The target, a DNA-binding GntR family transcriptional regulator from Nocardiopsaceae, or possibly one domain of it: MAIDLDGPEFLRDQVAAILRGRISSGEYPPRRRIPPELELMDEFKVSRPTVRAALSILEAEGLIVTLRGKGRYVTGHLPPDANE

The starting binder, a nanobody of 124 residues: EVQLVESGGGLVQPGGSLRLSCAASGRTFSLYNMGWYRQAPGKGRELVAGITNSDGYTGYADSVKGRFTISRDNAKNTLYLQMNSLRPEDTAVYYCAFRLFTASGDELEEYYYWGQGTLVTVSS

The two are predicted to dock like this:
Amino acid sequence: MAIDLDGPEFLRDQVAAILRGRISSGEYPPRRRIPPELELMDEFKVSRPTVRAALSILEAEGLIVTLRGKGRYVTGHLPPDANE
Amino acid sequence: EVQLVESGGGLVQPGGSLRLSCAASGRTFSLYNMGWYRQAPGKGRELVAGITNSDGYTGYADSVKGRFTISRDNAKNTLYLQMNSLRPEDTAVYYCAFRLFTASGDELEEYYYWGQGTLVTVSS
Repeated sequence: MAIDLDGPEFLRDQVAAILRGRISSGEYPPRRRIPPELELMDEFKVSRPTVRAALSILEAEGLIVTLRGKGRYVTGHLPPDANE
Repeated sequence: EVQLVESGGGLVQPGGSLRLSCAASGRTFSLYNMGWYRQAPGKGRELVAGITNSDGYTGYADSVKGRFTISRDNAKNTLYLQMNSLRPEDTAVYYCAFRLFTASGDELEEYYYWGQGTLVTVSS
């Protein structure tokens, strides 16, 4: 997946979509740290505010959490499983 | 000790609206990421909407985007979910919750605090 600077979507939404895909695929495993902001800035060639906005979207969606002084982590699965 | 009490559920016709409230006591809930979750019969719980504590960003499940709005009133220590254009598939028990997180080395530990839930039934 790639950032499209000329596309109709805001960069923060594009970065969030790519990172969301990495979380859903397990590239970023549950309950583990994800790459720091500086590494993500360098990878996507976007500003720090853009990376932070993307990460805030994911955190609001419950996919990651920020622990001050420790970084950002993928959250685990919700406790109640969908068993039928 | 934190207590979460949901209210505002009920029976509503398709296309209708409801506003859910979650009153928190015991702690200032603005210190936590908060969310609304729902559980339909025979299904697991799913996130409906979330709001971050630090910057107030909101996130929504795709199934509710454009129809539901999460908000909070820090002065009243209350979280809201405005639900518009309701559909039968929105029928569920709705819970508010916050999550506590710690890290031990590289691994995250998670704890959830849930309310008792409020039933929303969307039926003609």

We number residues sequentially along each chain, without an antibody numbering scheme. Every structure and every effect on binding here comes from computation, not experiment.

The site has three parts. A target helix running through Ala53, Ser56, Glu59 and Ala60 faces the nanobody's CDR1 and CDR2 loops. Strands carrying Val65, Leu67, Lys70 and Tyr73 lie under CDR3, beside a positively charged loop of Arg31, Arg32 and Arg33. Another target loop, from Thr75 through Leu78 and Pro79, meets CDR3 and the framework.

Each variant is built on the best design so far, the incumbent, and compared with it.

## Variant 1: T58D

We begin in CDR2, where the binder's Thr58 only grazes the target's Ala60. With T58D, the nanobody is predicted to bind more weakly, so we keep the starting design. The model cannot place the variant with confidence, and so faint an original contact does little to explain why.

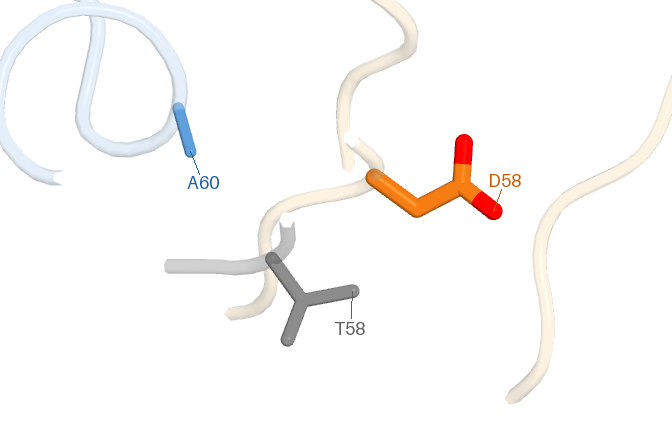
T58D near target Ala60, with the old side chain in gray, the new one in orange and target residues in blue. Throughout, dashed lines are the polar contacts of just the one model drawn; the text counts only contacts that most of the models share.

## Variant 2: G50M+Y112E

The binder's Gly50 brushes the target's Ala60, while its Tyr112 rests against Leu78 and Pro79. G50M+Y112E is less likely to bind, by the model, and is dropped. No reliable arrangement of the complex emerges. Methionine may crowd a tight space, or glutamate may suit the nonpolar patch poorly, but we cannot separate the two.

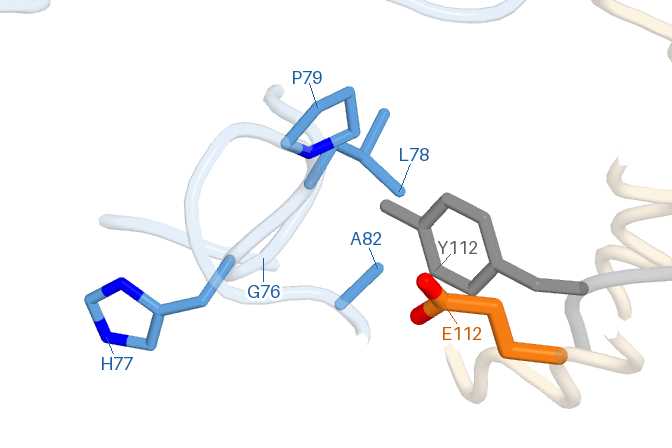
Y112E beside the target loop containing Leu78 and Pro79.

## Variant 3: Y57M+Y112T

Here two binder tyrosines change: Tyr57, which lies along the target's Ala53, Ser56 and Ile57, and Tyr112, on Leu78 and Pro79. Predicted binding is about the same, and the incumbent stays. Met57 settles against Ser56 and Ala60. Thr112 makes no lasting contact, and the binder's Glu110 lets go of Thr75 and Gly76. Apparently these contacts can be given up, unless one substitution offsets the other.

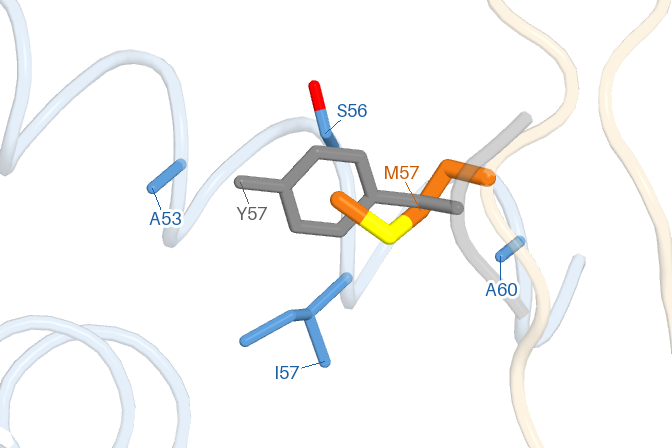
Y57M against target Ala53, Ser56, Ile57 and Ala60.

## Variant 4: N33K

In CDR1, the binder's Asn33 touches and hydrogen-bonds to the target's Glu59. N33K is expected to hurt, and we leave it behind. Lysine beside glutamate looks attractive on paper, yet the model finds no convincing way to seat this variant. Perhaps the short amide fits a space that a long, charged chain cannot.

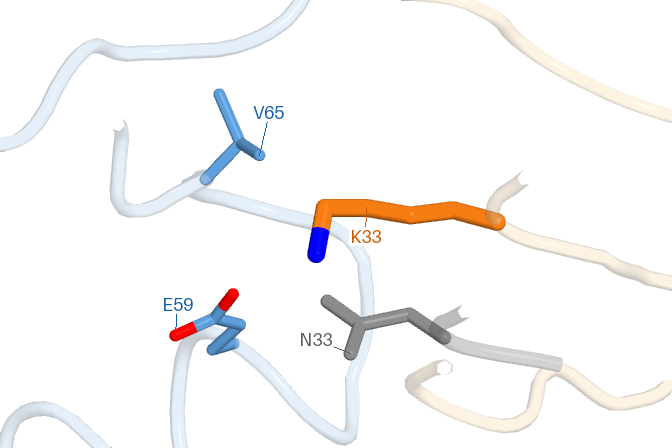
N33K with target Glu59 and Val65.

## Variant 5: D55F+D106E

The binder's Asp55 hydrogen-bonds to the target's Ser56, and its Asp106 forms salt bridges with Arg32 and Arg33. The prediction for D55F+D106E is weaker binding, so neither is kept. The geometry of the complex becomes uncertain. Phenylalanine cannot reproduce the bond to serine, which makes it a suspect, though glutamate's extra length could also matter.

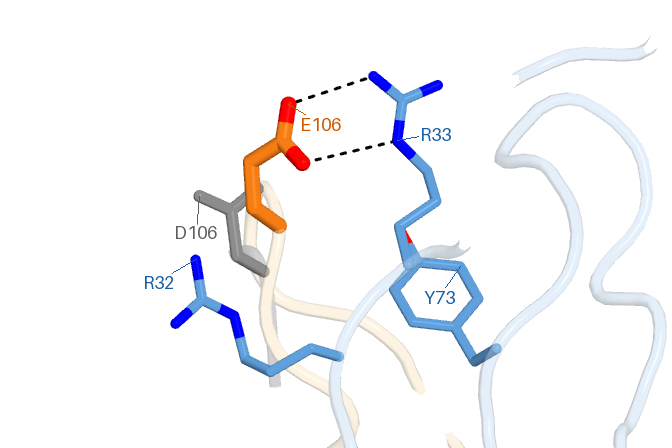
D106E near target Arg32, Arg33 and Tyr73.

## Variant 6: N53S+L108I

The binder's Asn53 has no stable partner on the target. Its Leu108 sits among the target's Arg31, Val65, Leu67 and Tyr73, with a backbone-to-backbone hydrogen bond to Arg31. N53S+L108I is predicted to bind more tightly and becomes the incumbent.

Ser53 also stays clear of the target. Ile108 keeps the backbone bond and its packing on Arg31 and Tyr73, but leaves Val65 and Leu67. Elsewhere, binder Tyr95 reaches Ala82, Glu107 leans on Arg32, and Ala103 trades its hydrogen bond to Lys70 and its Tyr73 contact for packing on Lys70. The loops may sit more comfortably, but the contacts offer no clear explanation.

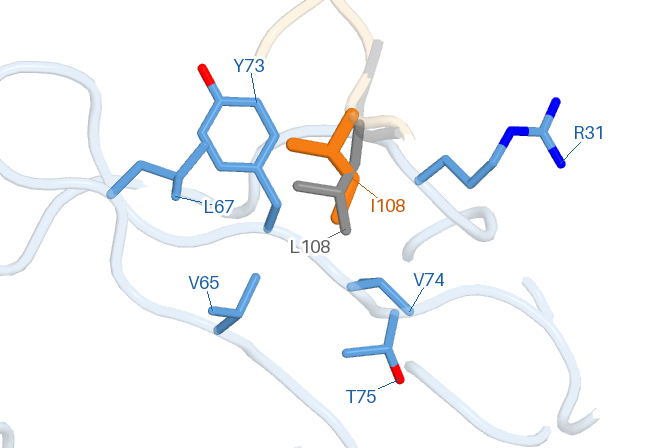
L108I among target Arg31, Val65, Leu67 and Tyr73.

## Variant 7: D106F+I108V

In the new incumbent, Asp106 holds the target's Arg32 through a salt bridge and a backbone hydrogen bond, and Ile108 contacts Arg31 and Tyr73. D106F+I108V is expected neither to help nor to hurt, and is not adopted. Phe106 lies against Arg32. Val108 preserves the backbone bond and adds Leu67, while binder Arg99 slips off Thr75. The salt bridge seems replaceable, perhaps because arginine also offers a flat surface to a ring.

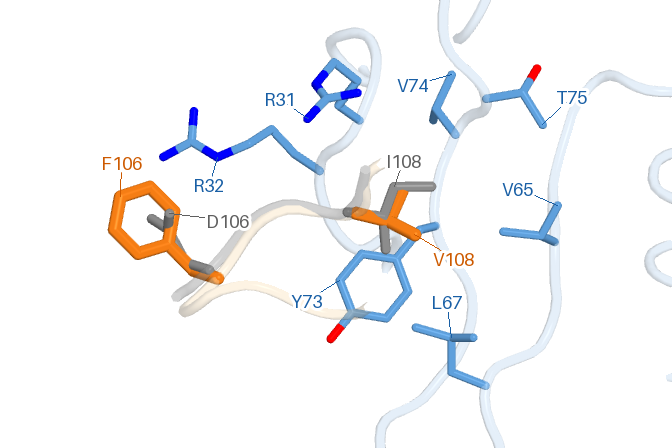
D106F+I108V with target Arg31, Arg32, Leu67 and Tyr73.

## Variant 8: Y57Q

The binder's Tyr57 now covers Ser56 and Ile57 on the target helix. By the model, Y57Q is about as likely to bind as the incumbent, which remains. Glutamine keeps those contacts and adds Ala60. Together with the earlier methionine, this suggests that the helix needs no aromatic ring here.

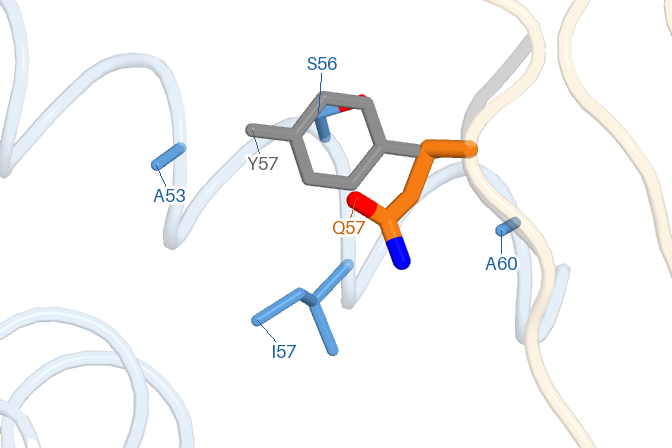
Y57Q along target Ala53, Ser56, Ile57 and Ala60.

## Variant 9: I108W

Now a much larger side chain replaces the binder's Ile108, next to the target's Arg31 and Tyr73. I108W leaves predicted binding essentially unchanged, so isoleucine stays. Tryptophan still hydrogen-bonds to Arg31 through its backbone and also reaches Val65 and Leu67. Other contacts shuffle: the binder gains hydrogen bonds to Glu59 and Lys70, loses packing on Glu59, Thr75 and Ala82, and brings its Lys65 near the target's like-charged Arg20. Gains and losses may cancel.

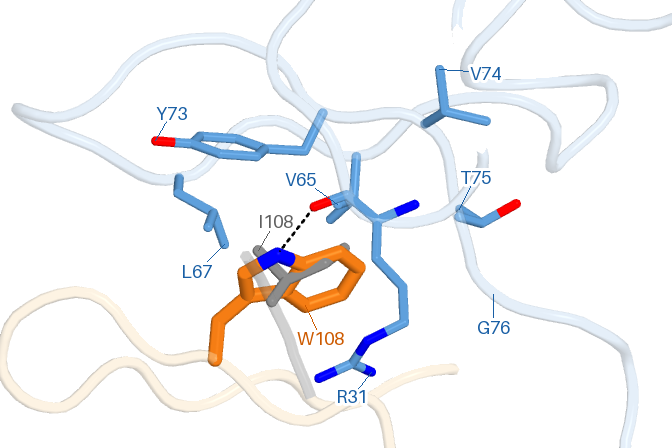
I108W among target Arg31, Val65, Leu67 and Tyr73.

## Variant 10: R99L

The binder's Arg99, in CDR3, hydrogen-bonds to the backbone of the target's Gly62 and lies against Thr75. R99L is predicted to bind more weakly and is set aside. Leucine holds no persistent contact with the target, probably because it lacks both arginine's reach and its hydrogen-bond donors.

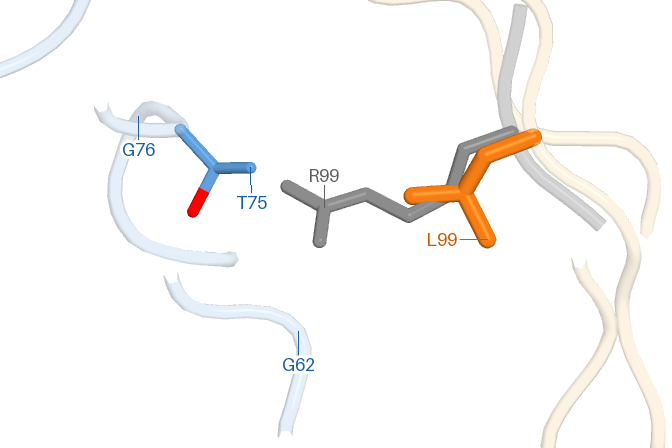
R99L near target Gly62, Thr75 and Gly76.

## Variant 11: A103L+E107Y

The binder's Ala103 touches the target's Lys70, and its Glu107 lies against Arg31 and Arg32. A103L+E107Y is expected to help, and both substitutions are carried forward. Leu103 spreads across Leu67, Lys70 and Tyr73. Tyr107 keeps contact with both arginines and hydrogen-bonds to Arg32. Covering more nonpolar surface, including the stems of these charged residues, is a plausible reason, though neither substitution is tested alone.

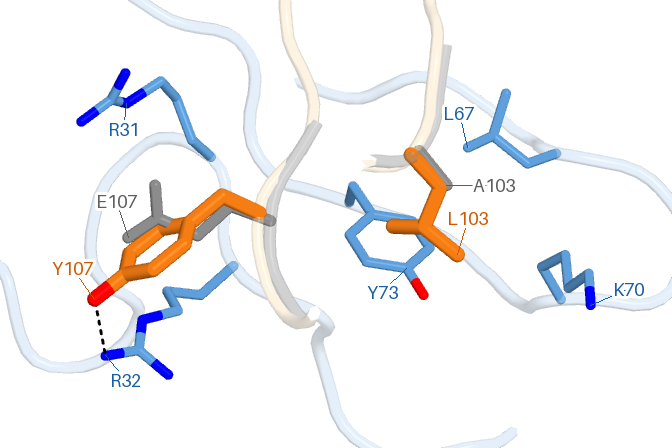
A103L+E107Y with target Arg31, Arg32, Leu67, Lys70 and Tyr73.

## Variant 12: Y112W

We return to the binder's Tyr112, on the target's Leu78 and Pro79. With Y112W the nanobody is more likely to bind, by the model, and we have a new incumbent. Tryptophan has the same partners, and binder Arg99 gains a hydrogen bond to Thr75. The broader ring probably covers the leucine and proline better, and may steady the neighboring contacts.

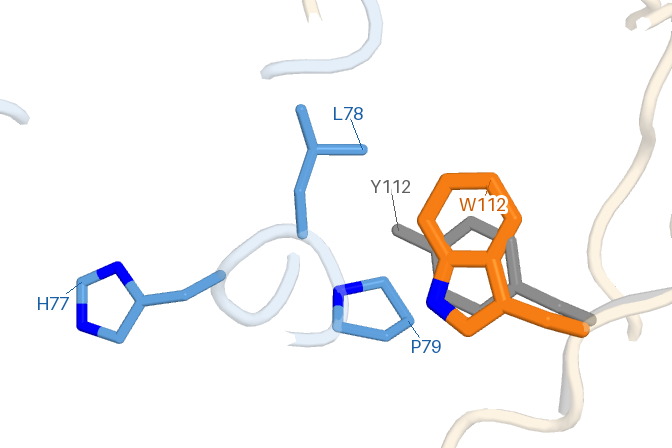
Y112W beside target His77, Leu78 and Pro79.

## Variant 13: R99L

R99L comes up again, now with the binder's Arg99 hydrogen-bonded to both the target's Gly62 backbone and Thr75. The substitution is expected to hurt here too, and arginine stays. Leucine only skims Val65 and Thr75. The binder's Phe101 leaves Thr75, and both it and Ile108 pick up Leu67. That new packing apparently cannot replace the polar anchor.

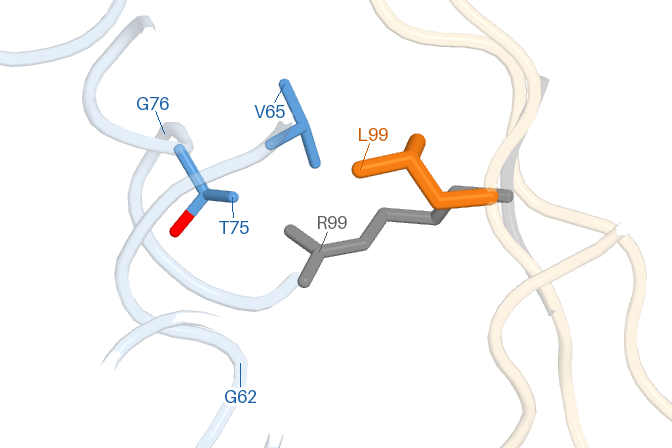
R99L with target Gly62, Val65, Thr75 and Gly76.

## Variant 14: Y107R

In this incumbent, the binder's Tyr107 rests on the target's Arg31. Y107R makes little difference to predicted binding and is not retained. Arg107 lies along Arg31 and Arg32, putting its positive charge close to Arg32, while binder Asp106 gains a salt bridge to that same residue. The packing and the bridge may balance the repulsion.

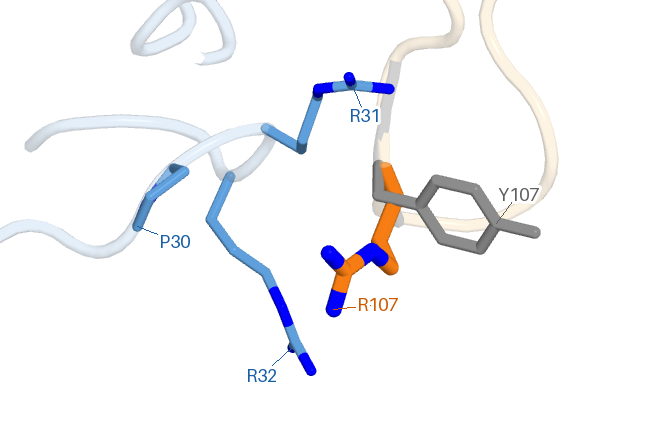
Y107R beside target Pro30, Arg31 and Arg32.

## Variant 15: F101S+L103V

Two CDR3 side chains shrink: Phe101, which spans the target's Val65 and Thr75, and Leu103, which covers Leu67, Lys70 and Tyr73. F101S+L103V is predicted to bind far more weakly and is discarded. Ser101 reaches only Val65, and binder Arg99 loses its hydrogen bond to Thr75. Since Val103 keeps all of leucine's partners, the missing ring is the likelier cause, though the pair cannot prove it.

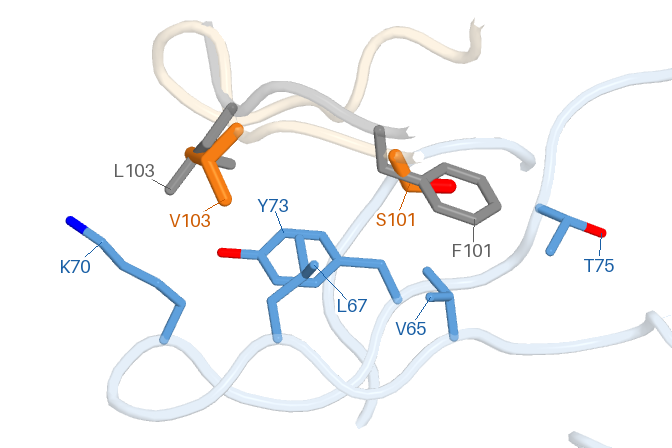
F101S+L103V over target Val65, Leu67, Lys70, Tyr73 and Thr75.

## Variant 16: L103A+I108L

This pair restores two starting residues, replacing Leu103, on the target's Leu67, Lys70 and Tyr73, and Ile108, on Arg31 and Tyr73. The model rates it about equally likely to bind, so the incumbent holds. Ala103 hydrogen-bonds to Lys70 through its backbone and touches Tyr73, while Leu108 regains Val65 and Leu67. The binder also picks up contacts with Arg33, Asp81 and Ala82, though Glu110 leaves Thr75. A leucine at either position may be enough to cover Leu67.

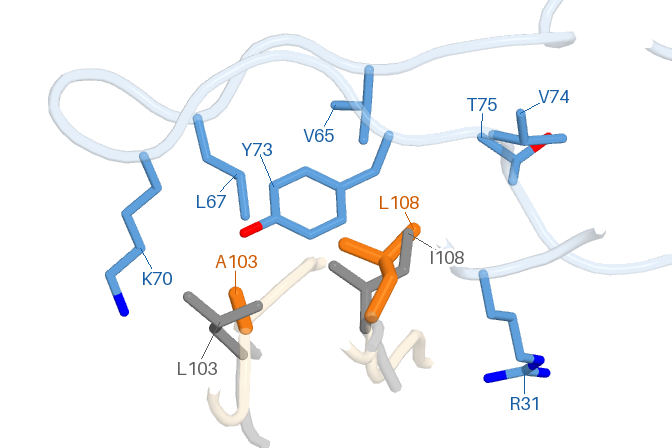
L103A+I108L with target Arg31, Val65, Leu67, Lys70 and Tyr73.

## Variant 17: T58D

We revisit the binder's Thr58, still only just in contact with the target's Ala60. Once more T58D is predicted to weaken binding, and threonine stays. Aspartate makes the same faint contact, while the distant binder residue Trp114 comes away from Pro79. The local contacts do not explain the loss. Threonine generally suits a strand better than aspartate, so the cost may lie within the nanobody.

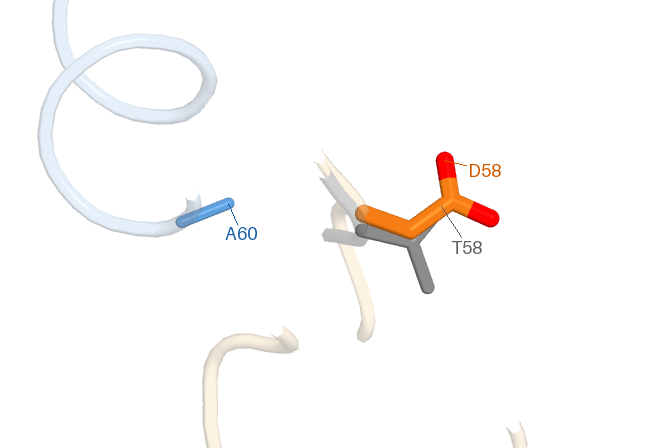
T58D next to target Ala60.

## Variant 18: F101M+L103S

Again the changes fall on the binder's Phe101, over the target's Val65 and Thr75, and Leu103, over Leu67, Lys70 and Tyr73. F101M+L103S is less likely to bind, by the model, and is not taken forward. Met101 touches Val65 and Leu67 but leaves Thr75, and Ser103 hardly reaches leucine's former partners. Binder Arg99 loses its hydrogen bonds to Gly62 and Thr75. The phenylalanine ring may help hold that arginine in place, although serine could share the blame.

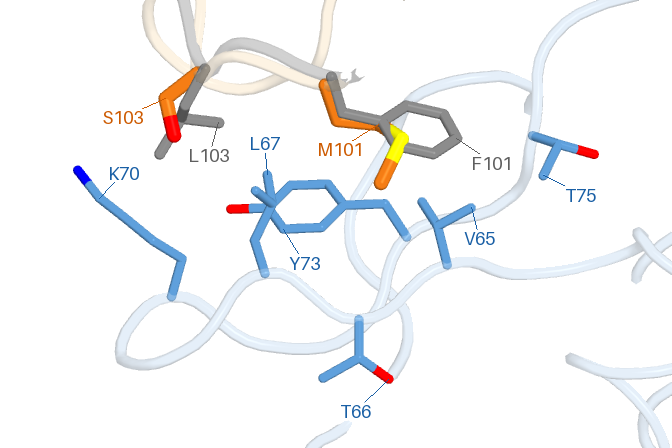
F101M+L103S over target Val65, Leu67, Lys70, Tyr73 and Thr75.

## Variant 19: G50Y+L103M

The binder's Gly50 sits just within reach of the target's Ala60, and Leu103 contacts Leu67, Lys70 and Tyr73. G50Y+L103M is expected to hurt badly, and the incumbent stands. Tyr50 presses against Glu59, Ala60 and Gly62, while Met103 keeps Leu67 and Tyr73 but loses Lys70. Farther away, binder Tyr37 and Trp112 both lose Leu78, and Tyr57 loses Ala53. The new ring may wedge the proteins apart, though we cannot exclude a role for methionine.

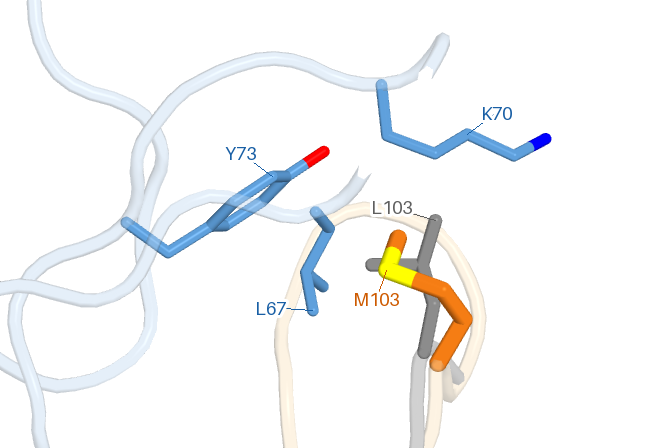
L103M with target Leu67, Lys70 and Tyr73.

## The resulting design

The best design overall is variant 12, which carries N53S+A103L+E107Y+L108I+Y112W. It is predicted to bind far more tightly than the starting nanobody, with moderate confidence in the modelled interface.

Its sequence: EVQLVESGGGLVQPGGSLRLSCAASGRTFSLYNMGWYRQAPGKGRELVAGITSSDGYTGYADSVKGRFTISRDNAKNTLYLQMNSLRPEDTAVYYCAFRLFTLSGDYIEEYWYWGQGTLVTVSS

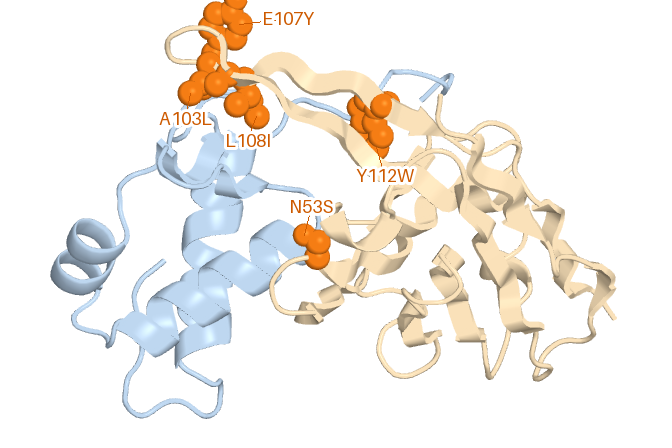
The whole final complex, with the target in pale blue, the binder in pale orange and the side chains that differ from the start as orange spheres.

## What this target wants

The predictions favor a polar anchor with nonpolar packing around it. Binder Arg99 supplies the anchor, reaching the target's Gly62 backbone and Thr75. Beside it, they favor keeping Phe101 over Val65 and Thr75, although that position only ever changes together with 103. At 112, tryptophan is preferred to tyrosine on Leu78 and Pro79. Along the target helix, they favor short polar partners: Asn33 for Glu59 and, less certainly, Asp55 for Ser56.

Other binder positions are more forgiving. Position 108 accepts hydrophobic side chains of many sizes while its backbone bonds to Arg31. Leucine at 103 suits Leu67, Lys70 and Tyr73, but alanine serves when 108 is leucine. Position 57 needs no ring, and the target's arginine loop does not demand an acid at 106 or 107.

The predictions argue against leucine at 99, lysine at 33 and aspartate at 58. On the evidence of paired substitutions only, they also favor avoiding the loss of the ring at 101 and any bulky replacement for Gly50.